# Designing a minibinder against a thioredoxin domain-containing protein

The target was a thioredoxin domain-containing protein from Halostagnicola.

Target sequence: MTGDDGERRHDPVSIRTLDAPGSEPGEISIPNEEQVMFVDLFATDCNPCQEQMPELREAHERIGDEVQFVSVTNESDDVVADEDIVEWWDEYDANWTVGRDTMSDLIVHYGAATPIGIAFDSDGRLQWEESGRKTADQVVTELEAVLEADNGS

Starting binder: MTREEAKKELRLLYNAIVKVYRQDQEDFELPIRKFRKEIRKLVKFMKKVEKELGKDEEVMALAEEIAEKVEILVEKVKARQ

The two are predicted to dock like this:
Amino acid sequence: MTGDDGERRHDPVSIRTLDAPGSEPGEISIPNEEQVMFVDLFATDCNPCQEQMPELREAHERIGDEVQFVSVTNESDDVVADEDIVEWWDEYDANWTVGRDTMSDLIVHYGAATPIGIAFDSDGRLQWEESGRKTADQVVTELEAVLEADNGS
Amino acid sequence: MTREEAKKELRLLYNAIVKVYRQDQEDFELPIRKFRKEIRKLVKFMKKVEKELGKDEEVMALAEEIAEKVEILVEKVKARQ
Repeated sequence: MTGDDGERRHDPVSIRTLDAPGSEPGEISIPNEEQVMFVDLFATDCNPCQEQMPELREAHERIGDEVQFVSVTNESDDVVADEDIVEWWDEYDANWTVGRDTMSDLIVHYGAATPIGIAFDSDGRLQWEESGRKTADQVVTELEAVLEADNGS
Repeated sequence: MTREEAKKELRLLYNAIVKVYRQDQEDFELPIRKFRKEIRKLVKFMKKVEKELGKDEEVMALAEEIAEKVEILVEKVKARQ
């Protein structure tokens, strides 16, 4: 029945979410099968990841009503406290979901060069994957393409 | 060693293996010696965990989960060779 393009890179991975601006504590599934999702894989000791935050904030302002944004680090709370991540969220006015992949169940499927941007369509199929610092315009352009493919075609 | 110390070290050793594994996915040459070295560190520590905490269900469940995950990574590395 389905002729959908795109890869199911892996089974859905459950990610524990933090209590931060725009982020409720709990769990989420990545991918999910509810809406287009953008995932940012980051690390706190990653300078390009820090530089990525303002671009993600702008992208989220522009398209976050249509696309679920989730940032994920595989750092454990033994290495980076929740409070340190919350300070990042506050500093950059971020207000989207952030979680931990402490056992690397998600990140193992992707490359080592954080930050990594990943987009899933509403069926959980991988549509875009790119490492390195991305501009807000690039992120929005790619996500708009995913939304258009998801809606019509 | 305590339960929490064991869990922390197991997670750190496993994620060191993952870090090396992920470097290969960036089209860099997988440093096979480094990959195997990190696995040996984990295996050595797992033996210590079993000796000192072998009846601790929580710790042993984590060790078993990690062993299964490492086996998957080893198979993926073999497939690249």

Nothing was measured here: every structure and every effect on binding came from a prediction model.

## The binder's first two helices and connecting loop

Round 1 applied I17V+I32V to the starting binder, the initial template. Neither isoleucine, in helices 1 and 2 respectively, touched the target consistently. The model reported greatly impaired binding, and the template was kept. The variant could not be placed reliably on the target. Contacts did not explain this, although shortening both side chains may have loosened the binder's own core.

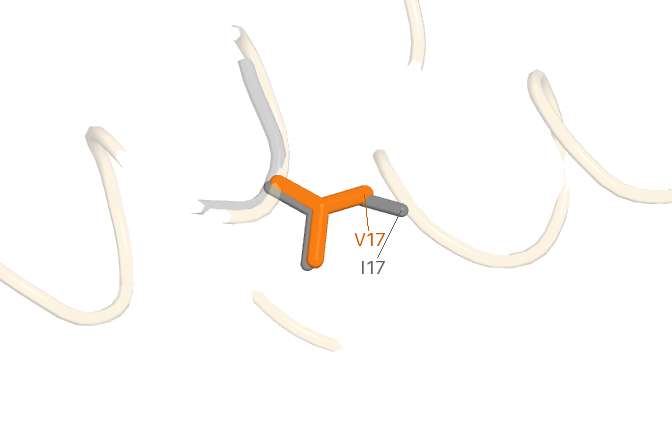
I17V laid onto the earlier pose, with the old side chain gray and the new one orange; target residues, blue in these close-ups, are too distant to appear. Each close-up shows one of several predicted models, with close polar atoms joined by dashes; the text goes by what most predictions agree on, which may be fewer bonds.

Round 2 changed the binder's loop by Q23E+E26Y. Q23 had grazed target A112, while E26 had rested against target G111 and A112 and hydrogen-bonded to the A112 backbone. What followed was a severe predicted impairment, so both substitutions were dropped. Again no dependable pose emerged. A bulky tyrosine may have fitted poorly so close to the target's backbone, but the relocated negative charge could also have mattered.

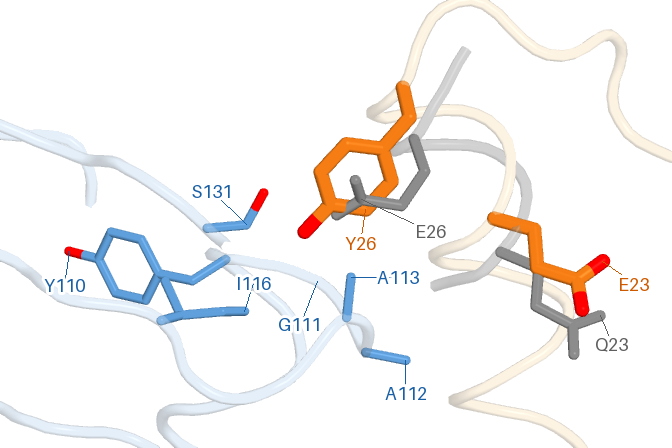
Q23E+E26Y near target Y110, G111, A112 and A113.

## Around target M103 and D78

Round 3 introduced Y14H+L62H. Both old residues, in helices 1 and 3, had leaned against target M103. With this pair, predicted affinity rose, and the variant became the template. Both histidines kept the M103 contact, and H14 added a hydrogen bond to target S104. Histidine's compact, polar ring plausibly suited a methionine next to a serine. The whole pose also shifted, so the gain may not have been local: binder L12, N15 and V18 reached target D78, V79 and N74, respectively, while N15 left target T102 and S104, and binder R11 left M103.

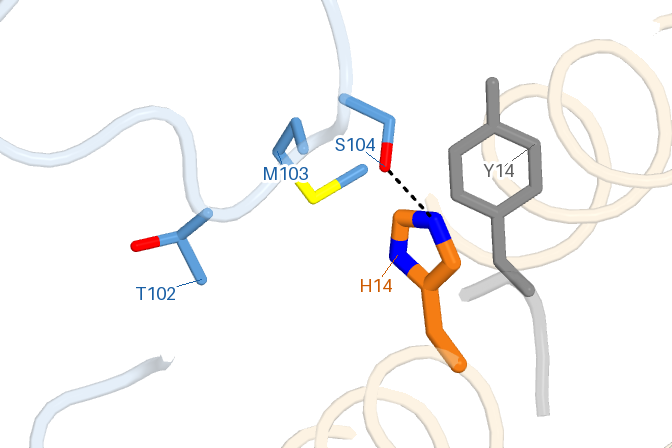
Y14H beside target T102, M103 and S104.

Round 4 tested K7E+F28M, in helices 1 and 2, where neither residue had a lasting target contact. Per the model, the pair probably boosted affinity, and it was carried forward. The new residues also stayed off the target, so any effect was presumably indirect. Binder N15 gained a hydrogen bond to the backbone of target S76 and binder K76 met target H109, while binder K8 and I66 lost contacts.

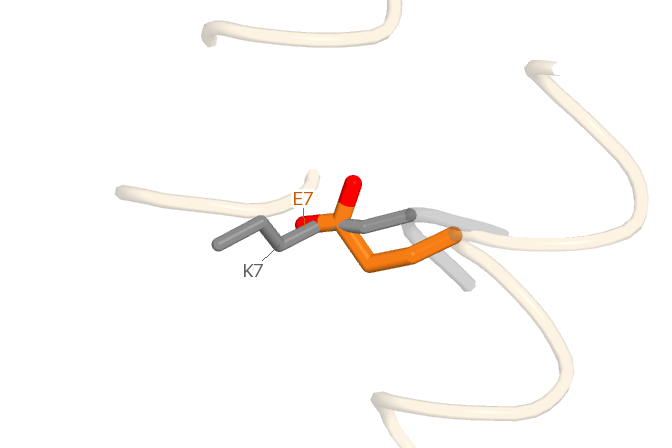
K7E, with no target residue near enough to draw.

Round 5 combined L12I+Q23T+P31K+K44A. L12 had brushed target D78 and V79, Q23 had brushed target A113, and the two helix 2 residues had no regular contact. The model indicated improved binding, and all four entered the template. I12 and T23 still only skimmed D78 and A113, so contacts offered little explanation. Replacing a proline may have steadied helix 2, but that substitution was not tested alone.

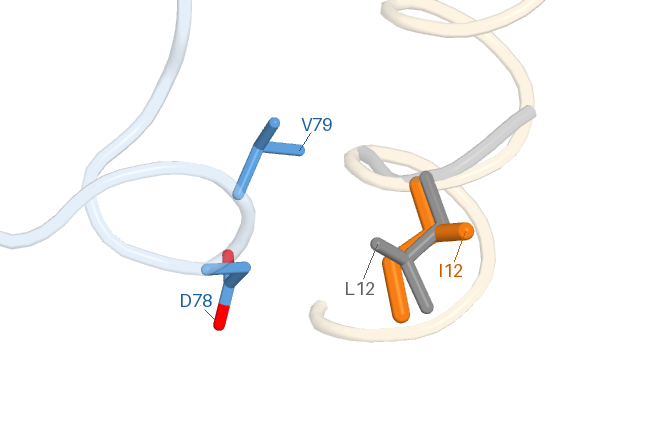
L12I near target D78 and V79.

## Helix 1 and the target's loops

Round 6 changed the binder by R11F+Y21T+K69Y+I72M. By then R11 formed a salt bridge with target D78, and Y21 hydrogen-bonded to the backbone of target Y110. In helix 3, I72 lay against target V108, while K69 touched target S104 and V108, hydrogen-bonded to the target M103 backbone and paired with target D105. The predicted result was a large impairment, and the template stood. No trustworthy pose remained. Removing positive charges that faced aspartates was a plausible cause, though not an isolated one.

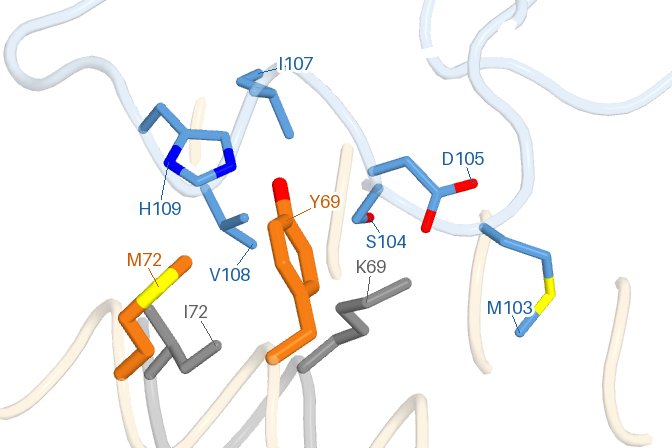
K69Y+I72M laid onto the earlier pose, beside target M103, S104, D105 and V108.

Round 7 brought N15A+K19Y+R22H+L73F. N15 had hydrogen-bonded to target S76 and touched target V79, K19 had paired with target D45, and L73 had touched target V108. R22 had formed a salt bridge with D45, hydrogen-bonded to target N74 and T114, and rested against target A43. With these substitutions, computed affinity fell sharply, and none was kept. H22 retained A43 and N74, but neither it nor Y19 paired with D45, and A15 merely grazed S76. F73 spread across target S104, I107 and V108, which apparently could not offset the polar losses.

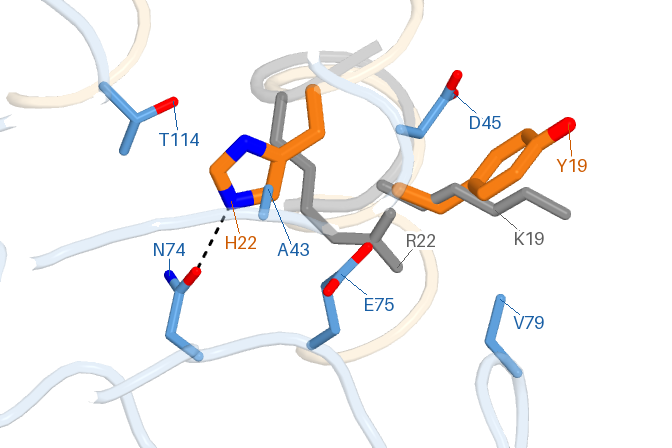
R22H+K19Y near target A43, D45, N74 and T114, with the old binder laid onto the new pose.

Round 8 tested N15F+R22L+H62R+I66V. N15 and R22 had held the polar contacts just described, while H62 had pressed against target M103 and I66 had brushed it. Per the model, the set probably lowered affinity greatly, and it was discarded. F15 lay against target N74, E75 and V79, and L22 against target I107 and T114, while R62 and V66 hardly reached M103. The hydrophobic replacements found surface to cover but could not supply side-chain hydrogen bonds or charge, a likely cost among these polar loops.

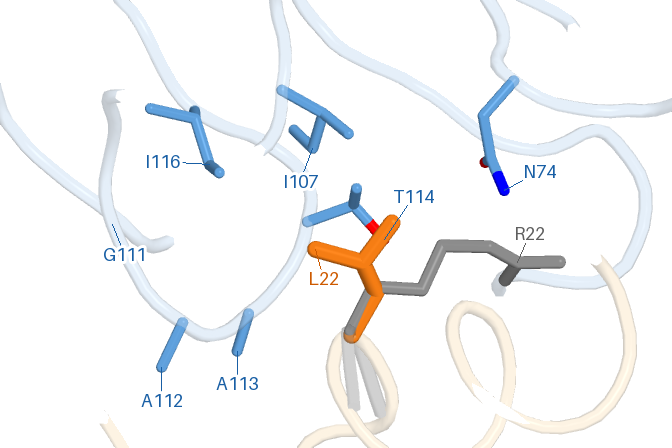
R22L near target N74, I107 and T114.

Round 9 paired R11F+R22Q, replacing the arginines that had bridged to target D78 and D45. The model returned much weaker binding, leaving the template unchanged. F11 turned to target M103, and Q22 kept only its packing and backbone-to-backbone hydrogen bond with target T114. Both salt bridges vanished, suggesting that this acidic surface favored positive charge over merely polar or aromatic groups.

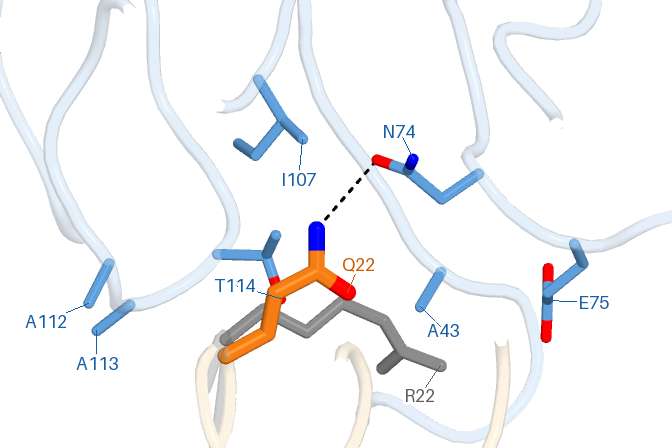
R22Q near target A43, N74 and T114.

## Helix 3 and the target's T102 to H109 stretch

Round 10 changed the binder by I72P+K76L. Both residues had contacted target V108, and K76 had also reached target H109. A large predicted impairment followed, and the pair was rejected. P72 made no stable contact, L76 only skimmed V108, and binder K69 lost its packing against target S104 and V108. Proline cannot donate a backbone hydrogen bond and may have distorted helix 3.

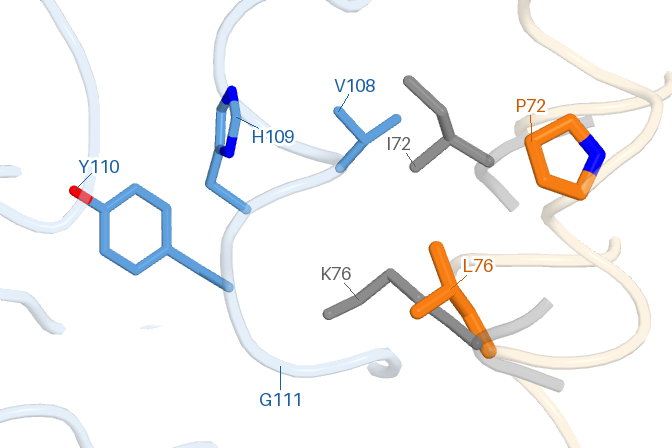
I72P+K76L near target V108 and H109.

Round 11 introduced H14V+T23Y. H14 had touched target M103 and hydrogen-bonded to target S104, while T23 had grazed target A113. Predicted affinity fell steeply, so the template stayed. V14 scarcely reached either partner, Y23 had no consistent contact, and binder E65 and K69 lost packing nearby. Valine, short and nonpolar, probably could not do either of histidine's jobs.

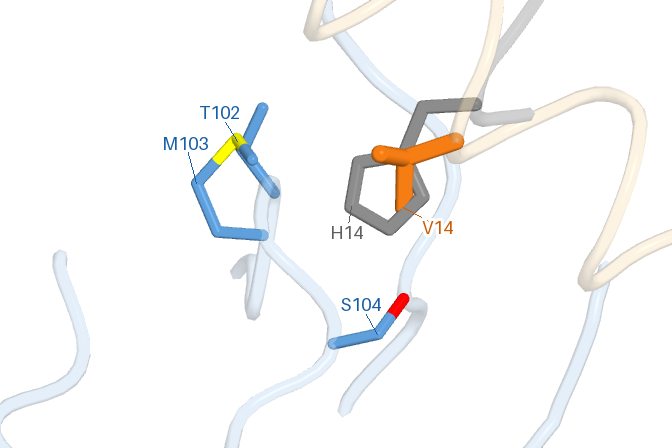
H14V beside target T102, M103 and S104.

Round 12 combined V18T+H62Q+K69Q+I72L. V18 had touched target N74, H62 target M103 and I72 target V108, while K69 had spanned target M103 to V108. Per the model, these substitutions probably cut affinity considerably, and none was retained. T18 gained a hydrogen bond to N74, but Q62 and L72 lost steady contact, and Q69 kept only a hydrogen bond to target D105. Even exchanging isoleucine for leucine coincided with lost packing, hinting that shape mattered alongside hydrophobicity.

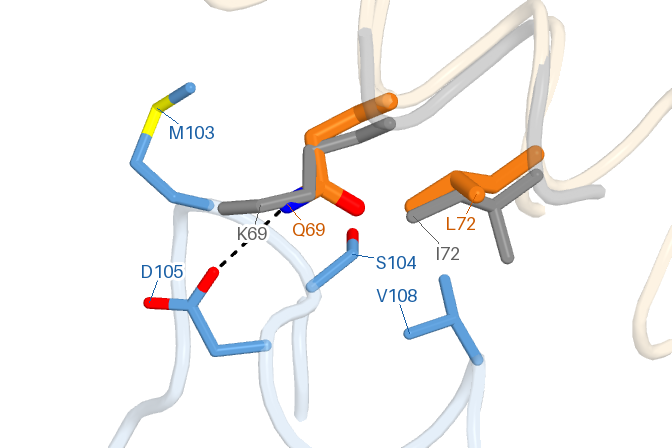
K69Q+I72L beside target M103, S104, D105 and V108.

Round 13 tested D24E+K69N. D24, in the binder's loop, had rested against target A113, and K69 had supplied the salt bridge to target D105. The model showed impaired binding, and the template was kept. E24 preserved its contact, while N69 hydrogen-bonded to D105 and the target M103 backbone and still touched target V108. A neutral amide seemed an incomplete replacement for lysine, although binder K76 also lost V108.

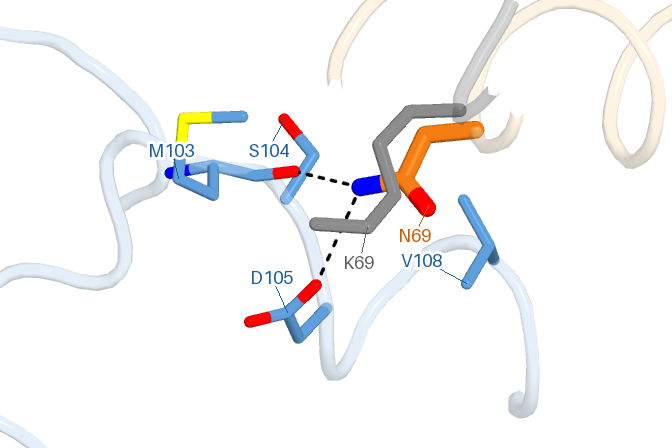
K69N beside target M103, S104, D105 and V108.

Round 14 changed the binder by R22Q+K76I. R22 had linked target A43, D45, N74 and T114, and K76 had covered target V108 and H109. The predicted consequence was a major impairment, and neither substitution survived. Q22 again held only T114, and I76 just grazed V108. Like leucine earlier, isoleucine probably lacked lysine's reach, though the loss of R22 might have sufficed.

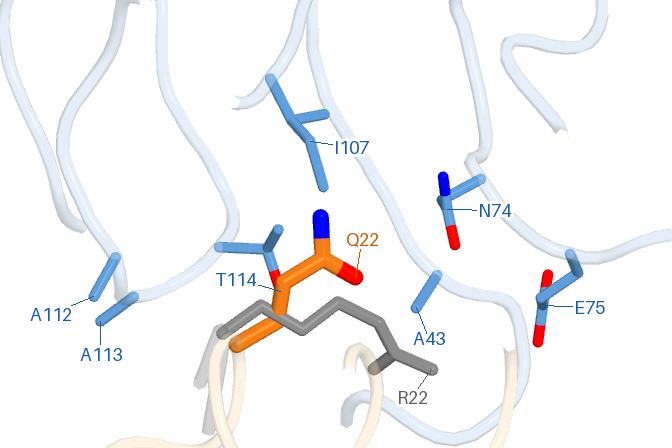
R22Q near target A43, N74 and T114.

Round 15 introduced K8Q+K69A. K8, in helix 1, had only brushed target D78, whereas K69 had engaged target M103, S104, D105 and V108. Modelled affinity fell, and the template remained. Q8 gained packing and a hydrogen bond with D78, but A69 only skimmed M103 and S104. Losing lysine's length and charge likely outweighed that gain, and binder Y21, R22 and H62 also lost contacts.

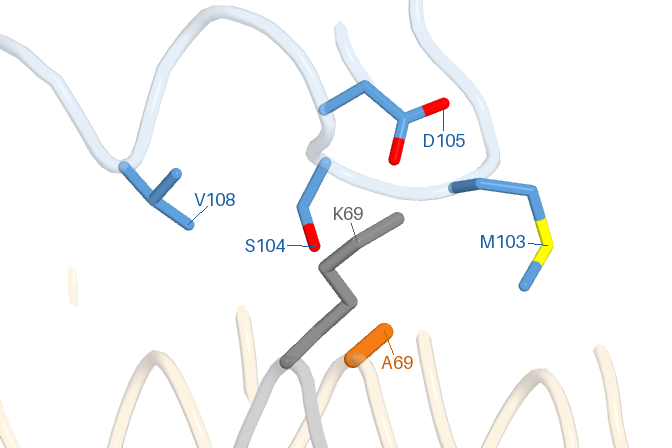
K69A beside target M103, S104, D105 and V108.

## Target V108 to A113 and the D45 loop

Round 16 paired Y21S+L73W. Y21 had hydrogen-bonded to the backbone of target Y110, and L73 had touched target V108. Per the model, the pair probably reduced affinity drastically, and it was set aside. The variant had no reliable pose. Serine may have been too short to reach that backbone, like threonine in round 6, or tryptophan too bulky beside V108.

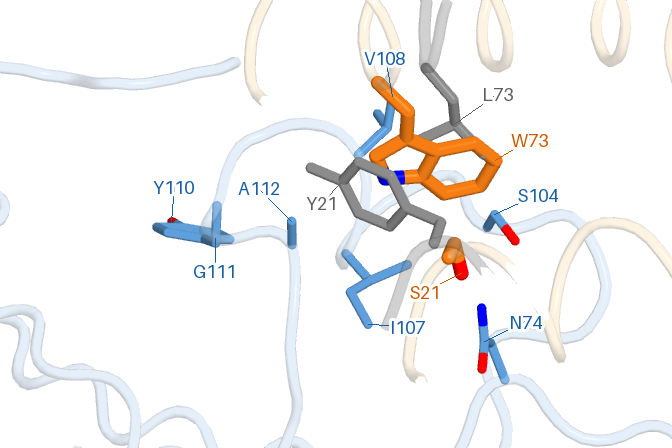
Y21S+L73W near target I107, V108 and Y110.

Round 17 combined K19V+T23S+D24E+I66N. K19 had paired with target D45, D24 had touched target A113, and T23 and I66 had grazed target A113 and M103, respectively. The model reported strongly impaired binding, and the template was retained. S23 and E24 behaved like their predecessors, but V19 lost the salt bridge, a likely contributor. N66 settled against M103, while binder H62 and E65 withdrew from it.

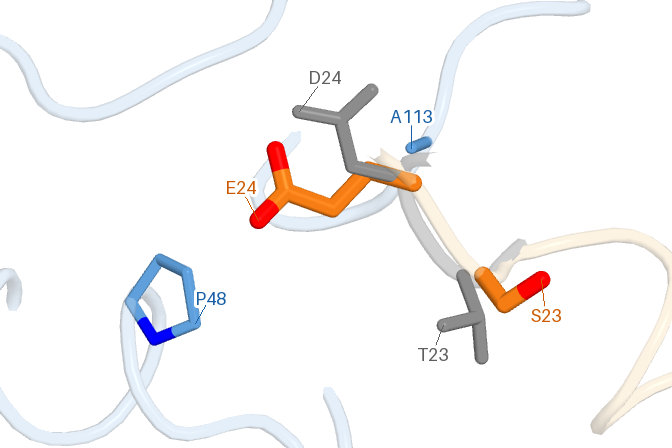
T23S+D24E near target P48 and A113.

## The interface as a whole

The best design was the template from round 5, carrying K7E+L12I+Y14H+Q23T+F28M+P31K+K44A+L62H. It had a confidently modelled interface and was predicted to bind far better than the starting binder.

Final binder: MTREEAEKELRILHNAIVKVYRTDQEDMELKIRKFRKEIRKLVAFMKKVEKELGKDEEVMAHAEEIAEKVEILVEKVKARQ

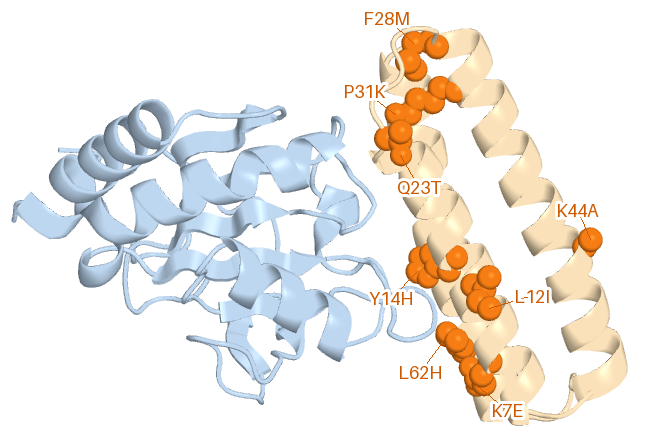
The final complex, with the target pale blue, the binder pale orange and side chains differing from the start as orange spheres.

Because substitutions always came in groups, the preferences at single positions remained inferences. The predictions favored long, positive binder side chains opposite the target's aspartates: R11 at D78, K19 and R22 at D45, and K69 at D105. They also favored hydrogen-bonding side chains, with binder H14 at target S104, N15 at target S76 and Y21 at the target Y110 backbone. Packing came from binder H14 and H62 around target M103, V18 at target N74, and I72, L73 and the long K76 around target V108.

The predictions argued against neutralizing those positive charges, trading polar contacts for hydrophobic bulk, shortening binder positions 14, 21 or 76, and placing proline in helix 3. They also advised caution away from the interface, where even trimming I17 and I32 together sharply weakened predicted binding.